The target is ribosomal protein L7Ae from Selenomonadaceae.

Target sequence: MKDEKIVNLLSMAQRAGRVASGDTAAREAFSGHKAKCVILARDAAEDTKKLYRNMAEKAGIPVYEAMDKESLGNAIGKAQRAAAVLLDRGFSDALKKRLESNQ

Starting binder: MSIEEIFERLSSAKSDAELIDILEELAETLNASEFRQLMMRAAKKGKRRVFKYLYYYYISMVD

Modelled complex:
Amino acid sequence: MKDEKIVNLLSMAQRAGRVASGDTAAREAFSGHKAKCVILARDAAEDTKKLYRNMAEKAGIPVYEAMDKESLGNAIGKAQRAAAVLLDRGFSDALKKRLESNQ
Amino acid sequence: MSIEEIFERLSSAKSDAELIDILEELAETLNASEFRQLMMRAAKKGKRRVFKYLYYYYISMVD
């Protein structure tokens, strides 16, 4: 019932160095063409969601809404985070699979 | 399950997502030394994809 599998996946991706979070790191990931998907916290501000969706659309990568800012931040060893960017296609595909299983 | 059997399971994964599913399961039961043995086998057999994700899970264990 909880997002435990998603949290575990994101924690692993962070420890592997395959997560960018925070505006500077995220923008660098997009400009370097390293972004593979975006995770938006469900309670992220609408302007924040619009910003990341626009960057993701230009990059041709998916956006997933999952978790909340507290859970997303905690999963990657940070304070609250409105968004995170996965830098590895395998972790991105694994996230998609977990979200589809939760329906 | 032997290291050989585990390696064959990893090598038979049909997608990166399936490989990650298997590795998350293994991370609950195998130690860092066993992951290193799997990495060495993957490197010897030229299984770059398997090696990459084994490495990701291995470095999380030695942190």

All structures and binding outcomes here were computed, and none was measured.

## Mutant 1

Swapping binder Tyr53 to Arg and Tyr56 to Met, both in helix 4, gave a far poorer predicted binder. Tyr53 had lain against target Asp88 and Gly90, hydrogen bonding to Asp88 and the Gly90 backbone. Tyr56 had rested on target Ala16, Arg18 and Phe91. The mutant could not be placed reliably, perhaps because flexible chains replaced flat rings. The starting binder remained the working design.

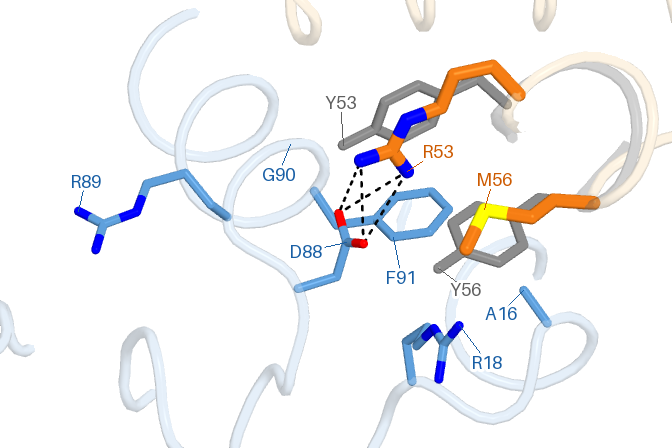
Tyr53 to Arg and Tyr56 to Met near target Ala16, Asp88, Gly90 and Phe91, with old side chains gray, new ones orange and target residues blue. These views use one predicted model apiece and draw its polar contacts as dashes; the text goes by what most predictions agree on, which may be fewer bonds.

## Mutant 2

Binder Tyr56 to Leu alone was computed to be unfavorable. Leucine still met target Ala16 but missed Arg18 and Phe91, suggesting that it was too short to span this patch. Elsewhere, binder Glu24 lost its salt bridge to target Arg98. Tyr56 stayed.

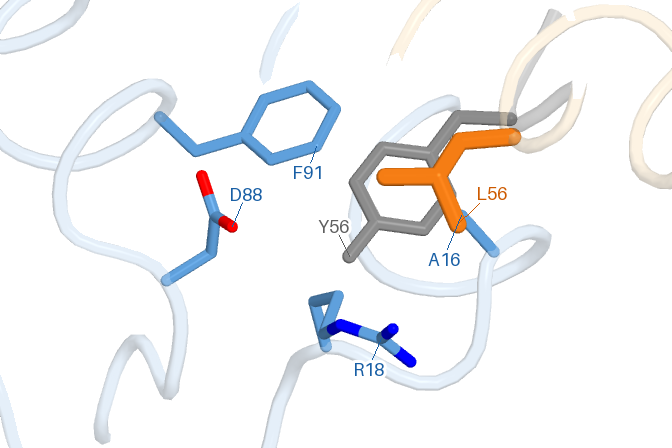
Tyr56 to Leu beside target Ala16, Arg18 and Phe91.

## Mutant 3

With Tyr53 to Asn and Tyr56 to Phe, the binder was a much poorer predicted partner, and no dependable pose emerged. Phenylalanine preserved the ring at 56, so suspicion fell on the short asparagine, which might not reach target Asp88 and Gly90, although neither swap was isolated. Both were discarded.

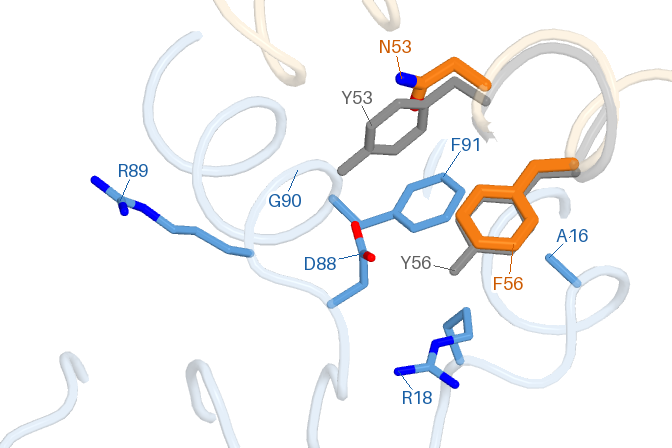
Tyr53 to Asn and Tyr56 to Phe near target Arg18, Asp88, Gly90 and Phe91.

## Mutant 4

Binder Glu18 to Met, in helix 2, was computed to be about neutral. Glutamate had only grazed target Lys97, and methionine made no lasting contact, so little seemed to depend on this charge. The working design was unchanged.

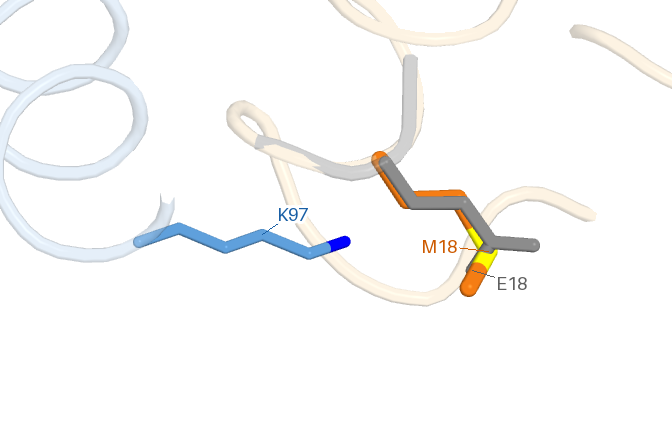
Glu18 to Met near target Lys97.

## Mutant 5

Binder Ile20 to Trp, in helix 2, was computed to be strongly unfavorable. Isoleucine had nestled against target Gly90, Phe91 and Ala94. The mutant had no trustworthy pose, probably because the bulky indole could not fit where the helices came so close. Ile20 was retained.

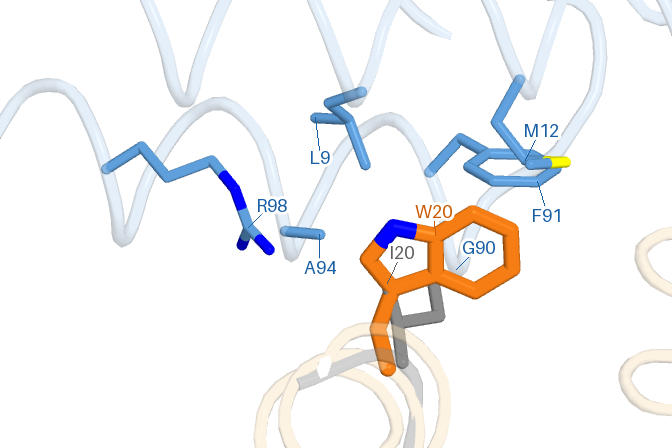
Ile20 to Trp, laid onto the earlier pose, near target Gly90, Phe91 and Ala94.

## Mutant 6

A poorer predicted binder resulted from Asp21 to Ser in helix 2. Aspartate had formed salt bridges with target Lys97 and Arg98, whereas neutral serine merely brushed Arg98. New contacts, from binder Ala17 to target Lys97 and a hydrogen bond from binder Tyr56 to target Asp88, apparently did not compensate. Asp21 stayed.

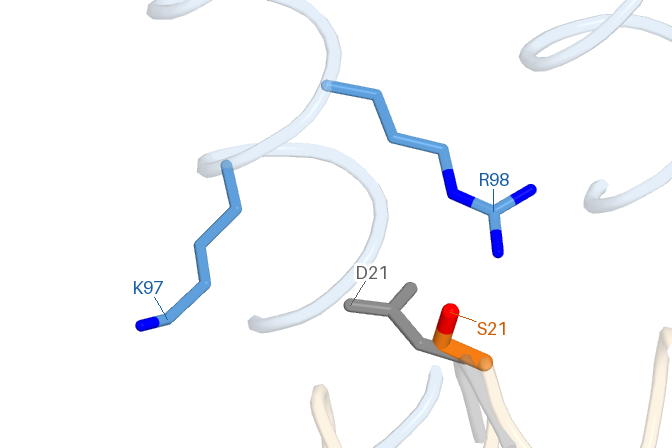
Asp21 to Ser beside target Lys97 and Arg98.

## Mutant 7

Binder Glu18 to Tyr with Ile20 to Asp was computed to be highly unfavorable, leaving the pose uncertain. Position 18 had tolerated methionine, so the likelier cause was a charge pushed into the nonpolar patch around target Phe91 and Ala94. Neither swap was kept.

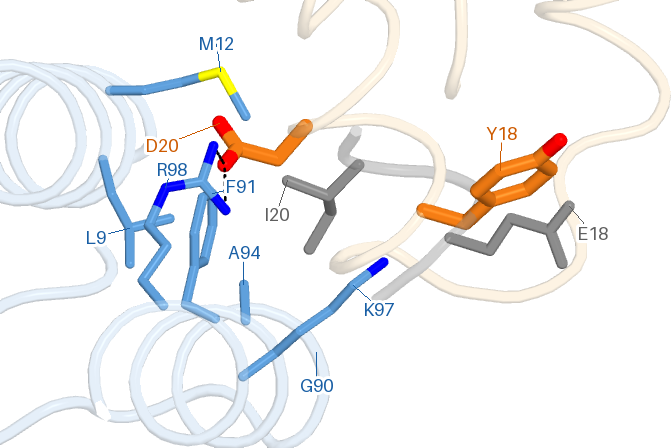
Glu18 to Tyr and Ile20 to Asp near target Phe91, Ala94 and Lys97.

## Mutant 8

Binder Ala17 to Val in helix 2 and Ile59 to Phe in helix 4 left predicted binding roughly unchanged. Valine kept alanine's contacts with target Asp93 and Ala94 and added Lys97, while phenylalanine lost isoleucine's hold on target Ala16. Binder Tyr56 gained a hydrogen bond to target Asp88. Gains and losses may have cancelled, and the pair was not adopted.

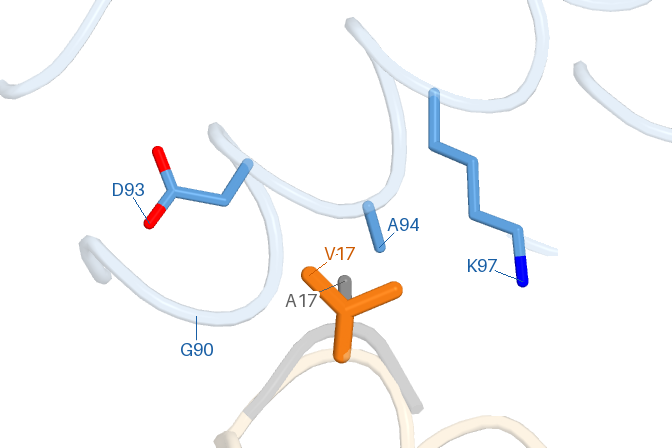
Ala17 to Val beside target Asp93, Ala94 and Lys97.

## Mutant 9

The mutant carrying Asp21 to Glu and Tyr53 to Leu was a far poorer predicted binder, with no reliable placement. Glutamate preserved the charge facing target Lys97 and Arg98, though on a longer chain. Leucine could not supply tyrosine's hydrogen bonds, plausibly the greater loss. Both were dropped.

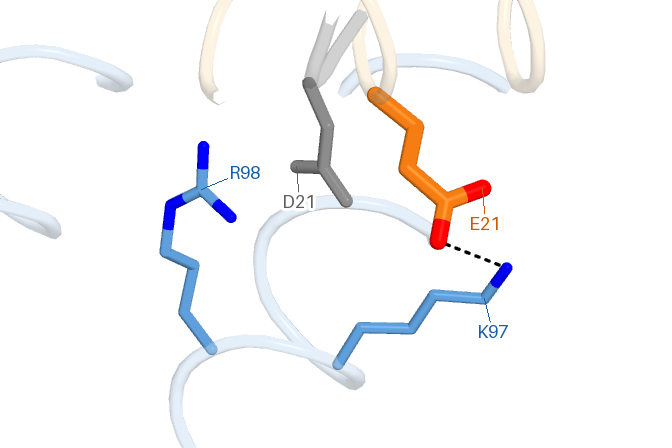
Asp21 to Glu beside target Lys97 and Arg98.

## Mutant 10

Binder Asp21 to His plus Tyr53 to Trp was computed to be very unfavorable. Histidine removed the negative charge beside target Lys97 and Arg98, while tryptophan offered a wider ring without the hydroxyl. With the pose unresolved, their effects could not be separated. The working design stood.

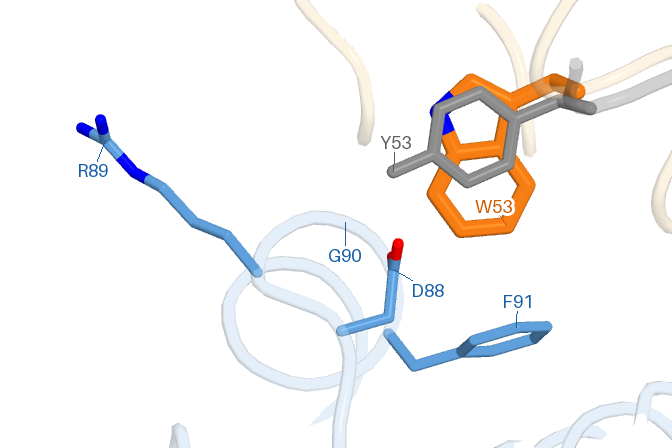
Tyr53 to Trp near target Asp88, Gly90 and Phe91.

## Mutant 11

On its own, binder Tyr53 to Glu made a much poorer predicted binder that lacked a credible pose. Glutamate might have repelled target Asp88, but the broader pattern at 53 suggested a need for tyrosine's particular combination of ring and hydroxyl. Tyr53 stayed.

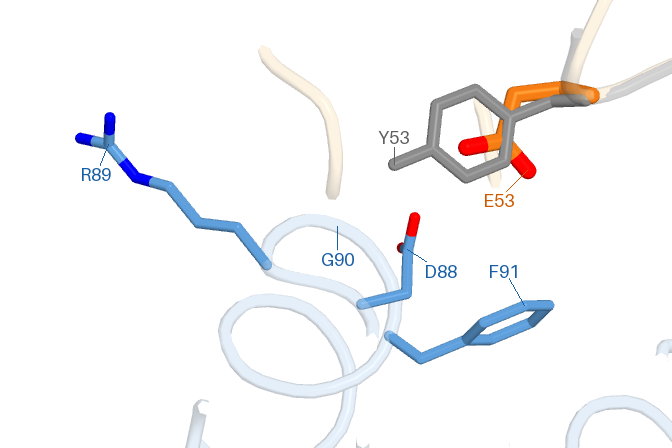
Tyr53 to Glu, laid onto the earlier pose, near target Asp88 and Gly90.

## Mutant 12

Binder Ile22 to Ala and Glu24 to Gln, both in helix 2, were together computed to be strongly unfavorable. Glu24 had paired with target Arg98, while Ile22 had made no persistent target contact. No reliable pose remained to explain the result, though trimming Ile22 might have loosened the binder's own fold. Neither swap was carried forward.

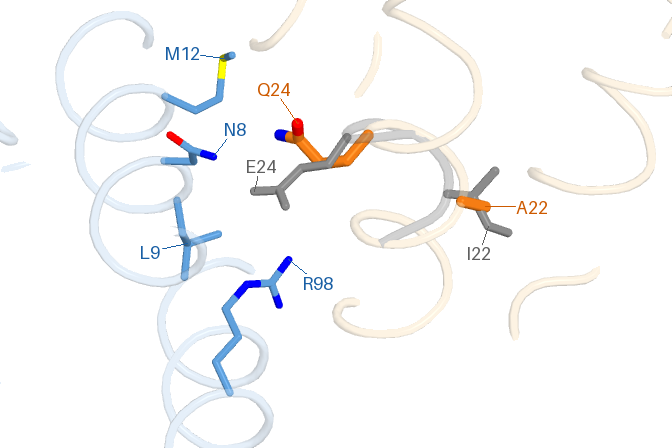
Ile22 to Ala and Glu24 to Gln, laid onto the earlier pose, with target Leu9, Met12 and Arg98.

## Mutant 13

Binder Glu18 to Gln with Tyr57 to Lys, the latter in helix 4, gave a better predicted binder. Glutamine skimmed target Lys97 as glutamate had, and lysine lay against target Met12 as tyrosine had, presumably using its hydrocarbon stem. Binder Glu24 lost its salt bridge to target Arg98. These contacts did not explain the gain or assign it to either swap. Both entered the working design.

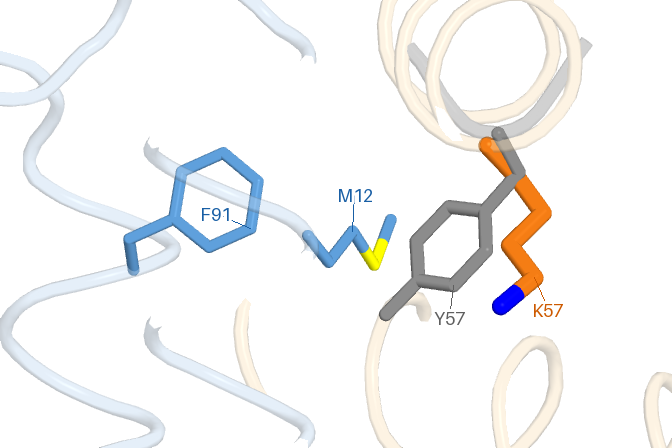
Tyr57 to Lys beside target Met12 and Phe91.

## Mutant 14

Binder Asp63 to Asn, in the C-terminal loop, was computed to be favorable. In the working design, aspartate had formed a salt bridge with target Arg15; asparagine instead hydrogen bonded to that residue's backbone. Its amide can donate a hydrogen bond, which may have secured the tail better than an exposed charge pair. The swap was kept.

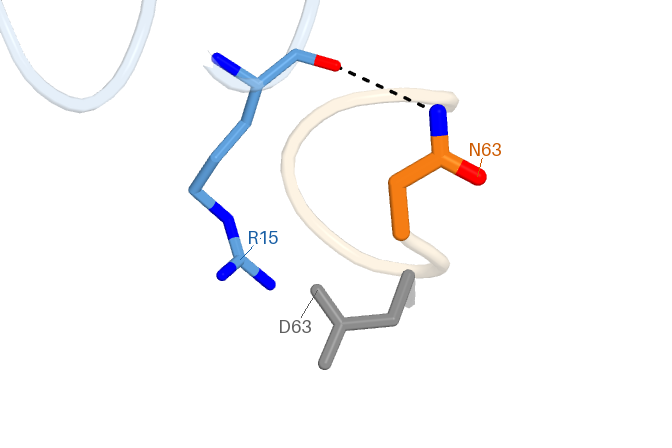
Asp63 to Asn beside target Arg15.

## Mutant 15

A better predicted binder came from Glu24 to Leu. By then, glutamate had only fleeting contact with target Asn8, Met12 and Arg98. Leucine settled onto target Leu9 and Met12, probably extending the hydrophobic interface, although binder Asp16 lost contact with target Gly90. Leu24 joined the working design.

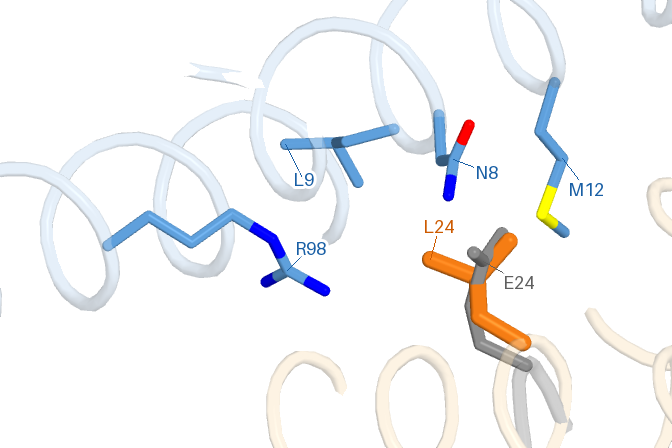
Glu24 to Leu among target Asn8, Leu9, Met12 and Arg98.

## Mutant 16

Binder Ala17 to Pro and Ser60 to Tyr, the latter in helix 4, produced a far poorer predicted binder. Proline retained contact with target Asp93 and Ala94. Tyrosine added target Ser11 to Met12 and Arg15, but the backbone hydrogen bond from position 60 to Arg15 disappeared.

Binder Leu24 left target Leu9, binder Tyr53 shifted its packing from target Gly90 to Phe91, and binder Asp16 regained target Gly90. Tyrosine's bulk or proline's backbone constraint may have unseated the helices. Both swaps were dropped.

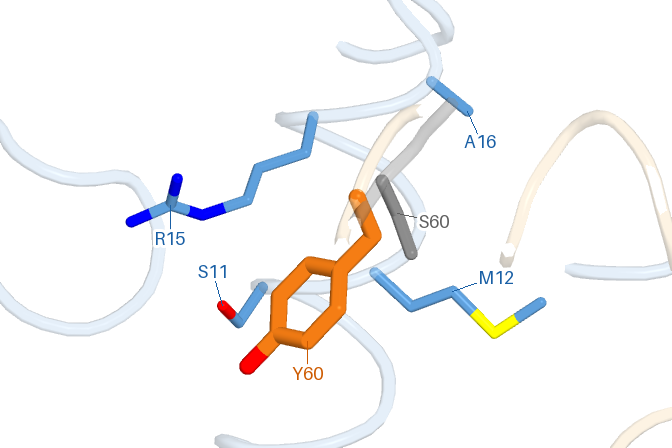
Ser60 to Tyr beside target Ser11, Met12 and Arg15.

## The final design

The best design was mutant 15, a far better predicted binder than the start, with a confidently modelled interface. It carried Glu18 to Gln, Glu24 to Leu, Tyr57 to Lys and Asp63 to Asn.

Final sequence: MSIEEIFERLSSAKSDAQLIDILLELAETLNASEFRQLMMRAAKKGKRRVFKYLYYKYISMVN

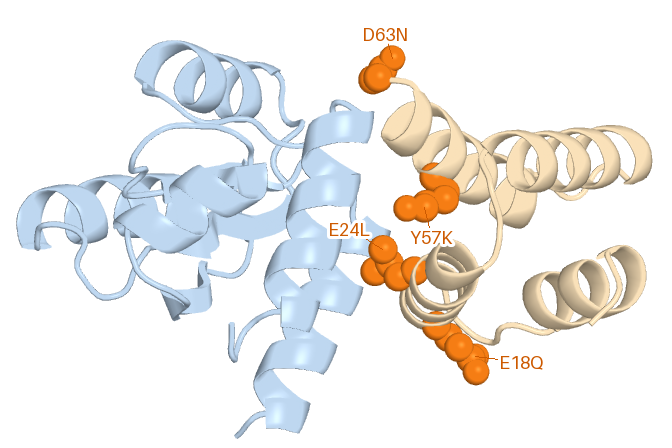
The final complex, with the target pale blue, the binder pale orange and side chains differing from the start as orange spheres.

## What the predictions favored

On binder helix 2, the predictions favored compact hydrophobic side chains: Ile20 against target Gly90, Phe91 and Ala94, and Leu24 against target Leu9 and Met12. Beside them, acidic Asp21 paired with target Lys97 and Arg98.

On helix 4, they favored Tyr53 for packing and hydrogen bonding at target Asp88 and Gly90, and Tyr56 for covering target Ala16, Arg18 and Phe91. Binder Lys52, never varied, paired with target Asp88, while position 57 accepted lysine against target Met12. Near target Arg15, a neutral amide was preferred at binder position 63, with small Ser60 alongside.

The changes to avoid were replacing Tyr53, shortening Tyr56, removing the charge at 21 and adding bulk at 20. Charge at 20, alanine at 22, glutamine at 24, proline at 17 and tyrosine at 60 were also suspect, although each was tested only alongside another swap.